The starting design is an antibody Fv modelled against a winged helix DNA-binding domain-containing protein from Bacillota.

Target sequence: MAERSNKQPEIDKIIHERTRLLILSYLAAGEVSRVSFTELKEKLELTAGNLSVHLRNLEDAGYVKISKRIVGRKPATSVIITTEGMTALNKYLAEMERLINQVKSSGDTEGGV

Starting design: VH: QVQLQQSRAELARPGASVKMSCKASGYSEINILIQWVKQRPGQALEWIGYIYLYNGMKKNNQKFKDKATLTADKSSSTAYMQLSSLTSDDSAVYYCARLSKYDAYWGQGTTLTVSS VL: DIVLTQSPAILSVTPGDSVSLSCRASQSVDDHLHWYQQRSHESPRLLITYASKLASGIPSRFSGNGSGTDFTLNINSVETEDFGMYFCQQLLSPYLTFGGGTKLEIK

Structure prediction before any mutation:
Amino acid sequence: MAERSNKQPEIDKIIHERTRLLILSYLAAGEVSRVSFTELKEKLELTAGNLSVHLRNLEDAGYVKISKRIVGRKPATSVIITTEGMTALNKYLAEMERLINQVKSSGDTEGGV
Amino acid sequence: QVQLQQSRAELARPGASVKMSCKASGYSEINILIQWVKQRPGQALEWIGYIYLYNGMKKNNQKFKDKATLTADKSSSTAYMQLSSLTSDDSAVYYCARLSKYDAYWGQGTTLTVSS
Amino acid sequence: DIVLTQSPAILSVTPGDSVSLSCRASQSVDDHLHWYQQRSHESPRLLITYASKLASGIPSRFSGNGSGTDFTLNINSVETEDFGMYFCQQLLSPYLTFGGGTKLEIK
Repeated sequence: MAERSNKQPEIDKIIHERTRLLILSYLAAGEVSRVSFTELKEKLELTAGNLSVHLRNLEDAGYVKISKRIVGRKPATSVIITTEGMTALNKYLAEMERLINQVKSSGDTEGGV
Repeated sequence: QVQLQQSRAELARPGASVKMSCKASGYSEINILIQWVKQRPGQALEWIGYIYLYNGMKKNNQKFKDKATLTADKSSSTAYMQLSSLTSDDSAVYYCARLSKYDAYWGQGTTLTVSS
Repeated sequence: DIVLTQSPAILSVTPGDSVSLSCRASQSVDDHLHWYQQRSHESPRLLITYASKLASGIPSRFSGNGSGTDFTLNINSVETEDFGMYFCQQLLSPYLTFGGGTKLEIK
């Protein structure tokens, strides 16, 4: 007998949050691996406190790495998306696509998910 | 077990283009990430870029932005790399790889020779 | 980019010697560093994952240590099949970078 389960798309709840999705998407779309804290704050229009909380959540999940470096004797805080974070984002996007397709092709179940 | 089978050696003239392939098998995950790497004889490995097989999400090393074009065919589980405007500097072995936390799976390499 | 600098470039030893190869990262990669052996005309062979974990099928004379920016590959009692190239590689960032390599050659 085939496996019986309550099949729901597995949606990463760390990524399935407006601000964290935007952070990961911004990092993944960039041409360089490292983005400054200041750039993220400005581009995403966040307070420093709000950005810090979300970056900590992402770092705890292993999806970003927060780096502090000295650039010409000045401290600089930067963020990179990790390989694990990139793969998790890609999986999240794949699950969203599957959900969208499920709704579009299942005329009888359009309310689901 | 993940396996990566690369296309056979290529001989090309300067200015031409070539397209090589990397067929993945033995995986169950939807989000397989394929890395491409160049190695000239006697030299270090050099990262070209990556591509996800499922949705074609990709990134190139800026050094290869105008040289290498990465594509994927989900239905055949195959990643492709096209090298354009070939010069002798493009003569190398090209590897595809699936690299993870605990494992590394490398294709056997595709040798490209560019000569007049 | 995360630059990996390996030293020495060449290490000449006699079988039975014990050696250490160095890899230094330009920024912390935590423990996300892999070591490879590559023999002539072969694909890279994974030796060490995550700085210190021995890969499957690799002899226990190989070991790795380090974290952050400074990493070491150790080969205890080098054997004749160990001569060749050794590379470090970081996997913290999906924008991969590799060390320039250390050639281990017979003295």

Residues are numbered sequentially along each chain. The heavy chain lies against the target helix bearing Met86, Thr87 and Asn90, mainly through CDR-H2. In the light chain, CDR-L3 meets the start of that helix at Thr83 and the target loop around Val32, while CDR-L1 reaches target Arg34 and Lys65. All structures and effects on binding described here are computed estimates, and none has been measured. Each mutant is built on, and compared with, the current lead, which at first is the starting design.

## Heavy-chain L33N

Leu33, in CDR-H1, only grazes target Thr87. Its replacement by asparagine is predicted to be tolerated, and the lead is unchanged. Asn33 finds no stable partner, and heavy-chain Tyr52 loses its hydrogen bonds to target Thr87 and its packing on Met86. These particular contacts therefore seem dispensable in this setting.

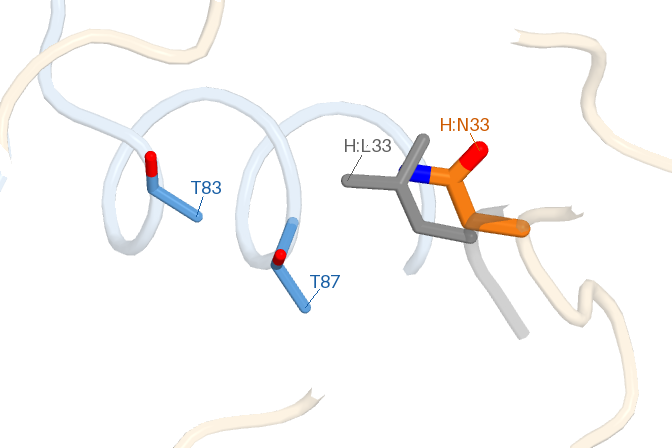
Heavy-chain L33N near target Thr83 and Thr87, with the old side chain gray, the new one orange and target residues blue. Only one of the repeated predictions is pictured each time, with dashes for its possible hydrogen bonds; the description keeps to bonds found in a majority of the models.

## Heavy-chain N31D with light-chain Y95R

Heavy-chain Asn31, in CDR-H1, hydrogen-bonds to the backbone of target Thr87, and light-chain Tyr95, in CDR-L3, rests on target Val32 and Ser33. The double mutant is predicted to bind about as tightly as the lead and is not retained. Asp31 bonds to target Asn90 instead, while Arg95 merely brushes Glu31 and Ser33. Both changes may be neutral, or they may cancel.

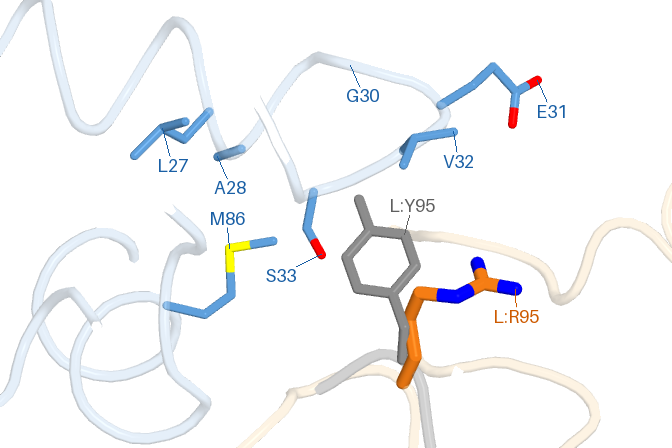
Light-chain Y95R beside target Glu31, Val32 and Ser33.

## Light-chain D30Y

Asp30, in CDR-L1, forms a salt bridge with target Lys65. With tyrosine here, the Fv is predicted to bind far more weakly, and the mutation is rejected. The complex can no longer be modelled with confidence. Exchanging a complementary charge for a bulky ring is a plausible cause.

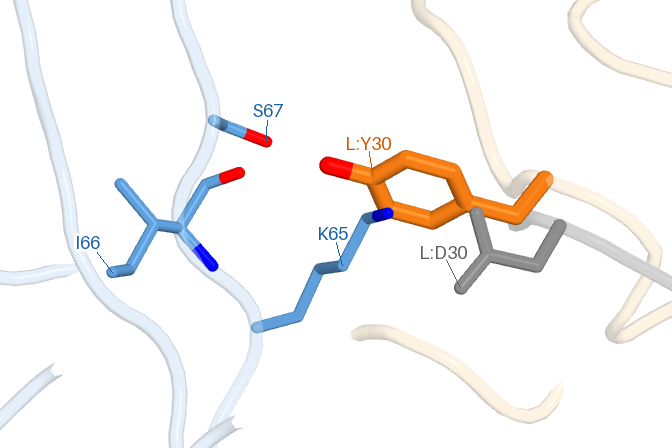
Light-chain D30Y, laid onto the lead's pose, near target Lys65, Ile66 and Ser67.

## Heavy-chain Y52H

Tyr52, in CDR-H2, lies across target Met86, Thr87 and Asn90 and hydrogen-bonds to the first two. Histidine is predicted to be severely damaging and is discarded. No reliable binding mode emerges, possibly because the small, polar imidazole is a poor cover for this partly nonpolar helix face.

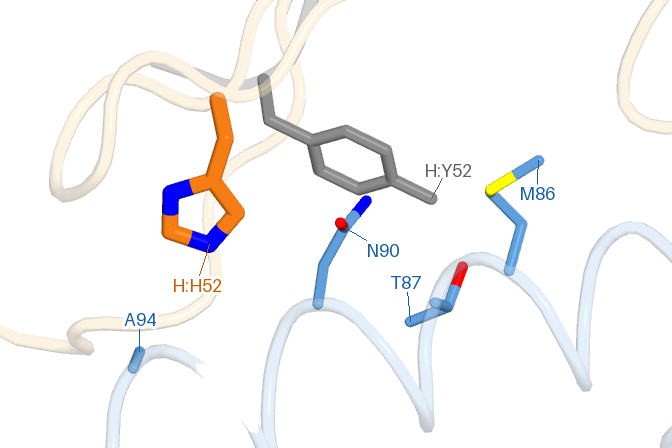
Heavy-chain Y52H with target Met86, Thr87 and Asn90.

## Heavy-chain N31L

Leucine replaces Asn31, which bonds to the backbone of target Thr87. Predicted binding is essentially unchanged, so the lead stands. Leu31 settles against target Asn90 and Lys91, suggesting that this position accepts nonpolar contact as readily as a hydrogen bond.

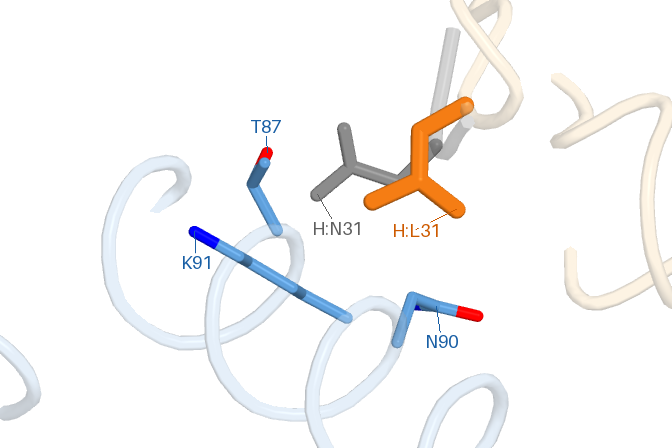
Heavy-chain N31L with target Thr87, Asn90 and Lys91.

## Heavy-chain K59M with light-chain Y95H

Heavy-chain Lys59, in CDR-H2, donates a hydrogen bond to the backbone of target Gly30, and light-chain Tyr95 covers target Val32 and Ser33. The pair of mutations is predicted to be tolerated, without displacing the lead. Met59 makes only glancing contact with target Met86, as does His95 with Glu31. This design appears to depend little on its hold on the loop.

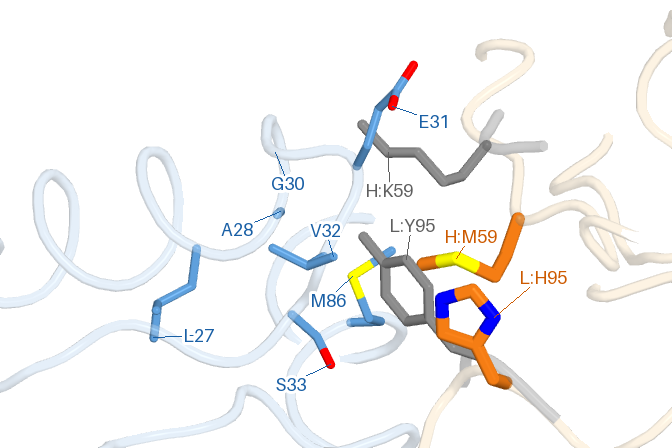
Heavy-chain K59M and light-chain Y95H around target Gly30 to Ser33 and Met86.

## Light-chain L92S

Leu92, in CDR-L3, sits against target Lys65 and Thr82, and its backbone pairs with that of Thr83. The serine mutant is predicted to bind more weakly and is set aside. The backbone bond survives, and both Ser92 and the backbone of light-chain Ser28 bond to target Lys65, but light-chain Gln27 releases target Arg34. The new polar contacts probably fail to repay this loss and that of the leucine's packing.

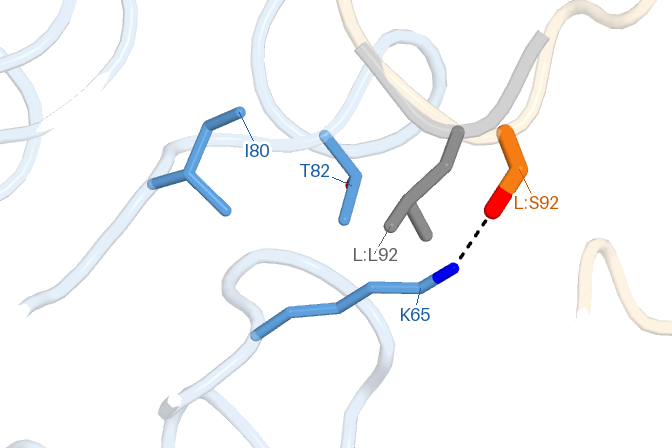
Light-chain L92S with target Lys65, Ile80 and Thr82.

## Heavy-chain N55T

Asn55, in CDR-H2, hydrogen-bonds to target Asn90. Threonine is predicted to be advantageous, and this mutant becomes the current lead. Thr55 keeps a hydrogen bond to Asn90 and also packs against it. The likely benefit is that a compact, branched side chain offers a hydroxyl and a methyl group to the same partner.

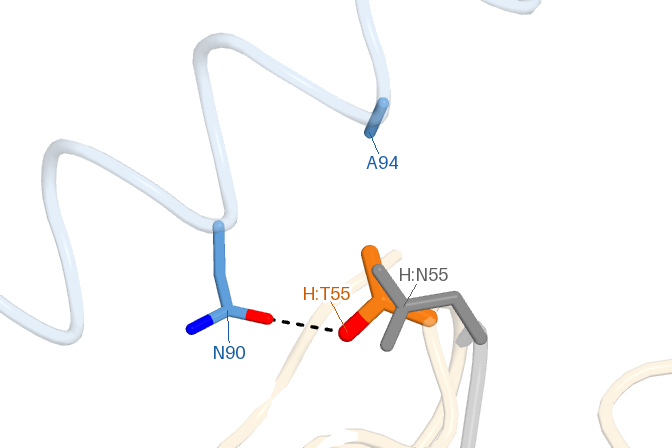
Heavy-chain N55T with target Asn90 and Ala94.

## Light-chain L91Y with L92I

Both CDR-L3 leucines bond to target Thr83 through their backbones, and Leu92 also contacts Thr82. Together, the mutations are predicted to be damaging, so neither is kept. The backbone bonds persist, Ile92 adds contact with target Ile80, and light-chain His32 bonds to target Glu84. However, heavy-chain Thr55 loses its packing on target Asn90, and heavy-chain Met57 and Lys59 lose theirs on Met86. Local gains may come at the expense of the heavy chain's fit.

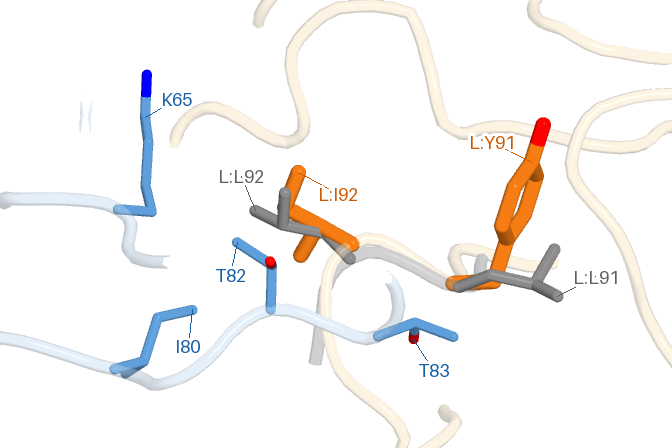
Light-chain L91Y and L92I with target Lys65, Ile80, Thr82 and Thr83.

## Heavy-chain M57L with light-chain L91Q

Heavy-chain Met57, in CDR-H2, spans target Met86 and Asn90, while the backbone of light-chain Leu91 bonds to target Thr83. This mutant is predicted to bind much more weakly and is dropped. Gln91 keeps its bond and adds packing on Thr83, but Leu57 contacts only Asn90. Heavy-chain Lys59 also leaves target Met86, and heavy-chain Thr55 shifts its packing to target Ala94. Uncovering Met86 may again be costly, although neither mutation can be blamed alone.

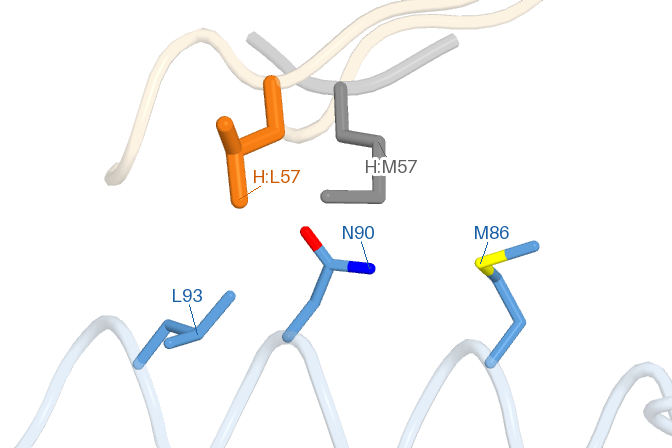
Heavy-chain M57L with target Met86, Asn90 and Leu93.

## Heavy-chain K59R

In the current lead, Lys59 bonds to the backbones of target Ala28 and Gly30 and leans on Met86. Arginine is predicted to be highly damaging and is not adopted. The Fv has no dependable placement on the target. Since charge is conserved, the broad guanidinium group may simply not fit where lysine's compact amine does.

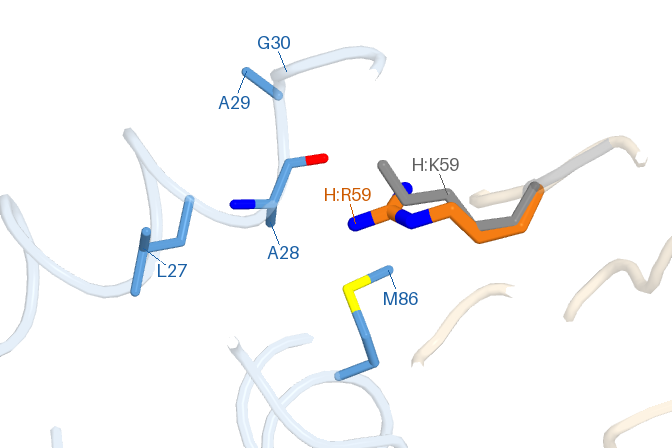
Heavy-chain K59R, laid onto the lead's pose, near target Leu27 to Gly30 and Met86.

## Heavy-chain N31D with light-chain P94A

Heavy-chain Asn31 now bonds to the backbone of target Asn90, and light-chain Pro94, in CDR-L3, contacts target Ser33, Ile81 and Thr82. The double mutant is predicted to bind more tightly, and both mutations are carried forward. Asp31 bonds to Asn90, while Ala94 rests on Ile81 and pairs with its backbone. Heavy-chain Met57 also reaches target Leu89, and heavy-chain Lys59 gains a bond to the target Leu27 backbone and packing on Ala28. Alanine has the backbone NH that proline lacks, an attractive explanation, though its contribution is not isolated.

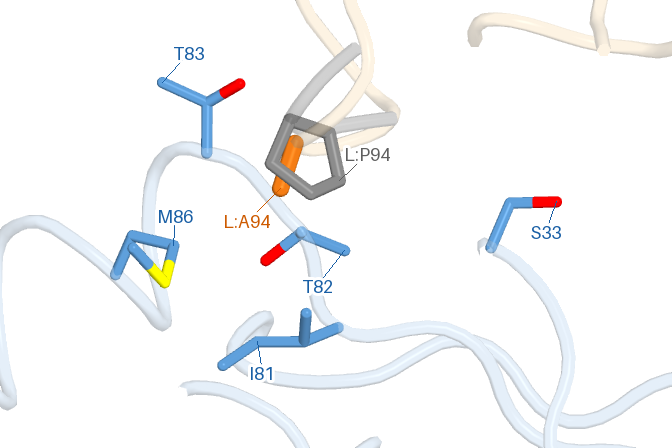
Light-chain P94A with target Ser33, Ile81 and Thr82.

## Heavy-chain E29I with Y52F

Glu29, in CDR-H1, has no persistent target contact, whereas Tyr52 covers target Met86, Thr87 and Asn90 and hydrogen-bonds to Thr87. The combination is predicted to be advantageous and becomes the lead. Ile29 likewise has no lasting partner, and Phe52 keeps the packing without the hydrogen bonds. The hydroxyl thus seems unnecessary, but the contacts neither explain the gain nor assign it to one mutation.

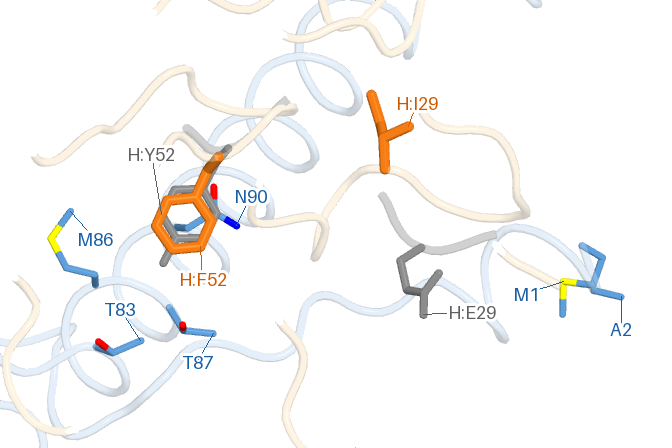
Heavy-chain E29I and Y52F with target Met86, Thr87 and Asn90.

## Light-chain S93V with Y95F

In CDR-L3, Ser93 bonds through its backbone to target Thr83, and Tyr95 both covers target Val32 and Ser33 and bonds to the Gly30 and Val32 backbones. These mutations are predicted to be tolerated, leaving the lead in place. Val93 keeps the backbone bond and touches target Ile80, while Phe95 lies along Glu31 to Ser33. Added packing may offset the lost hydroxyl bonds.

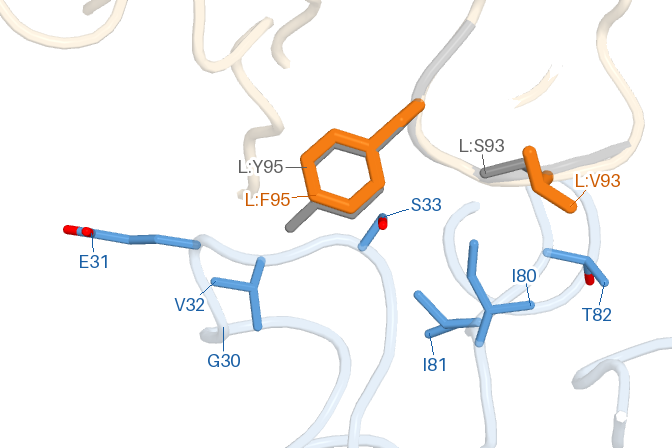
Light-chain S93V and Y95F with target Gly30 to Ser33 and Ile80.

## Light-chain D30E

Glutamate lengthens the side chain that forms the salt bridge with target Lys65. No appreciable change in binding is predicted, and Asp30 stays. Glu30 makes the same bridge, suggesting that the flexible lysine accommodates either acid.

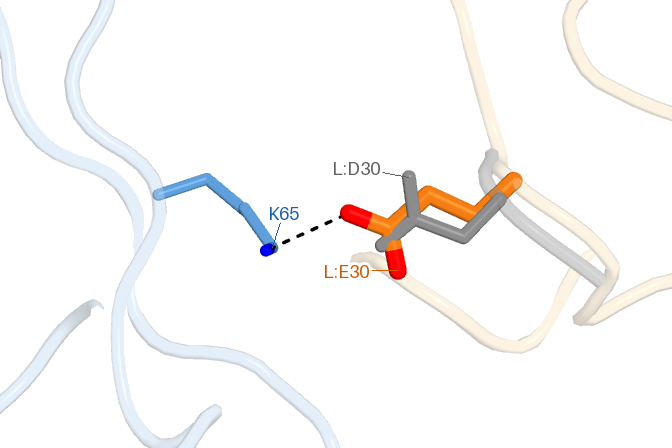
Light-chain D30E with target Lys65.

## Heavy-chain F52I

Phe52 lies on target Met86, Thr87 and Asn90. The isoleucine mutant is predicted to bind comparably, and phenylalanine remains in the lead. Ile52 covers the same residues, and heavy-chain Ile30 gains contact with target Ala94. Alongside the histidine result, this points to hydrophobic bulk, more than aromaticity, as the requirement.

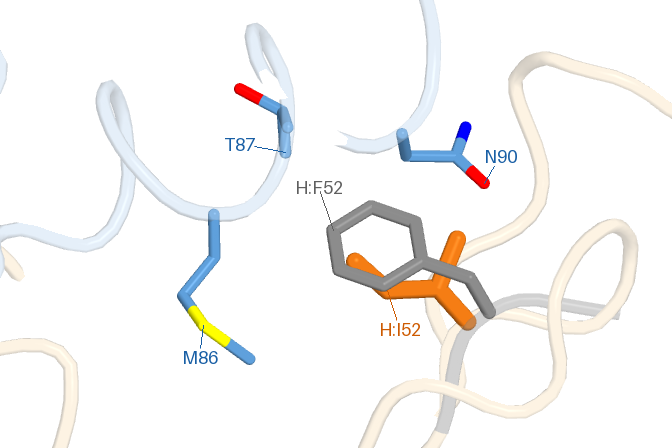
Heavy-chain F52I with target Met86, Thr87 and Asn90.

## Light-chain D30P with Y95W

Asp30 pairs with target Lys65, and Tyr95 bonds to and covers the target loop around Val32. Mutating both is predicted to weaken binding, so the lead is kept. Pro30 only packs against Lys65, and Trp95 lies along the loop without hydrogen bonds. Heavy-chain Ile30 and Thr55 gain target Ala94, but heavy-chain Met57 loses target Leu89 and Lys59 loses Leu27 and Ala28. The missing salt bridge, the larger ring or both could be responsible.

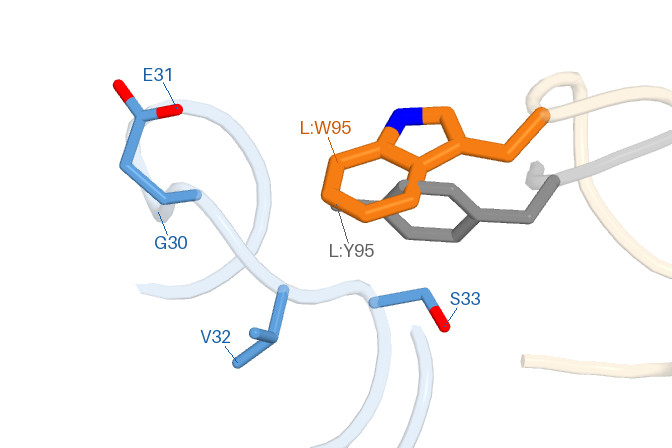
Light-chain Y95W with target Gly30 to Ser33.

## Heavy-chain K59M

Lys59 now bonds to the backbones of target Leu27, Ala28 and Gly30 and packs on Ala28 and Met86. Methionine is predicted to be strongly damaging and is rejected. Met59 retains only the Met86 contact, and light-chain Tyr95 loses its bonds to the target loop and its packing on Val32. The same mutation was tolerated alongside light-chain Y95H in the starting design, where Lys59 bonded only to Gly30. Its amine seems to have become an anchor as the interface developed.

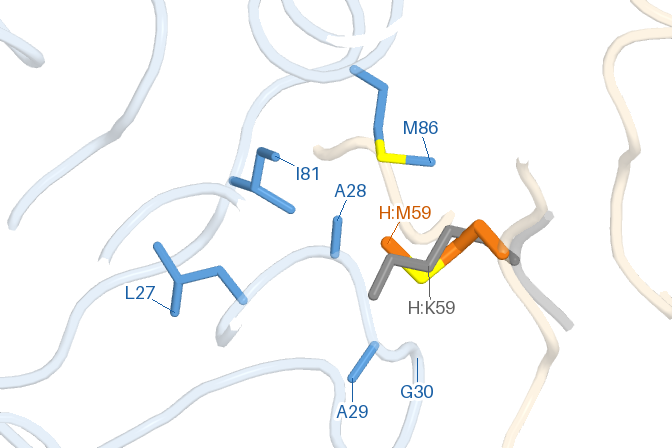
Heavy-chain K59M with target Leu27 to Gly30 and Met86.

## The resulting design

The best design carries heavy-chain E29I, N31D, Y52F and N55T and light-chain P94A. It is predicted to bind far more tightly than the starting Fv, with a confidently modelled interface.

Final sequence: VH: QVQLQQSRAELARPGASVKMSCKASGYSIIDILIQWVKQRPGQALEWIGYIFLYTGMKKNNQKFKDKATLTADKSSSTAYMQLSSLTSDDSAVYYCARLSKYDAYWGQGTTLTVSS VL: DIVLTQSPAILSVTPGDSVSLSCRASQSVDDHLHWYQQRSHESPRLLITYASKLASGIPSRFSGNGSGTDFTLNINSVETEDFGMYFCQQLLSAYLTFGGGTKLEIK

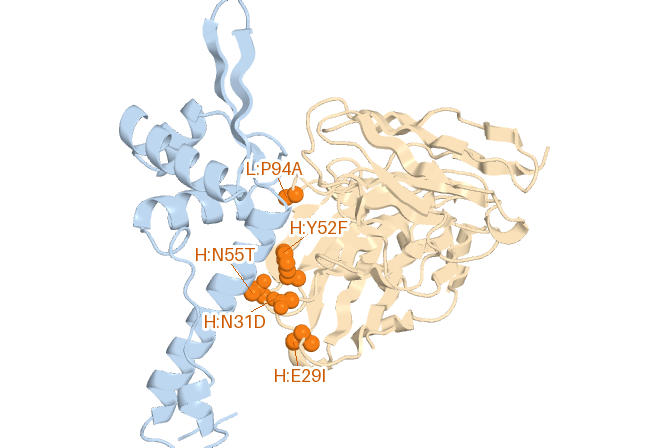
The final complex, with the target pale blue, the binder pale orange and side chains that differ from the start as orange spheres.

On the target helix around Met86 and Asn90, the predictions favor close, largely nonpolar coverage: phenylalanine or isoleucine at heavy-chain 52 and threonine at 55, supported by heavy-chain Tyr50 and Met57. At the target backbone around Leu27 to Gly30, they favor lysine at heavy-chain 59, with light-chain Tyr95 holding the adjoining loop. Heavy-chain Tyr54 and the framework lysines 65 and 74 add untested contacts with target Glu97 and Glu31.

Along target Ile81 to Thr83, the predictions favor backbone hydrogen bonds from light-chain residues 91 to 94, with leucine at 92 and, in the best design, alanine at 94. Target Lys65 is best met by an acid, either aspartate or glutamate, at light-chain 30. Heavy-chain 31 and 33 appear permissive.

The changes predicted to be worth avoiding are histidine at heavy-chain 52, arginine or methionine at heavy-chain 59 once the lysine is fully engaged, tyrosine at light-chain 30, serine at light-chain 92, and combinations that draw CDR-H2 away from target Met86.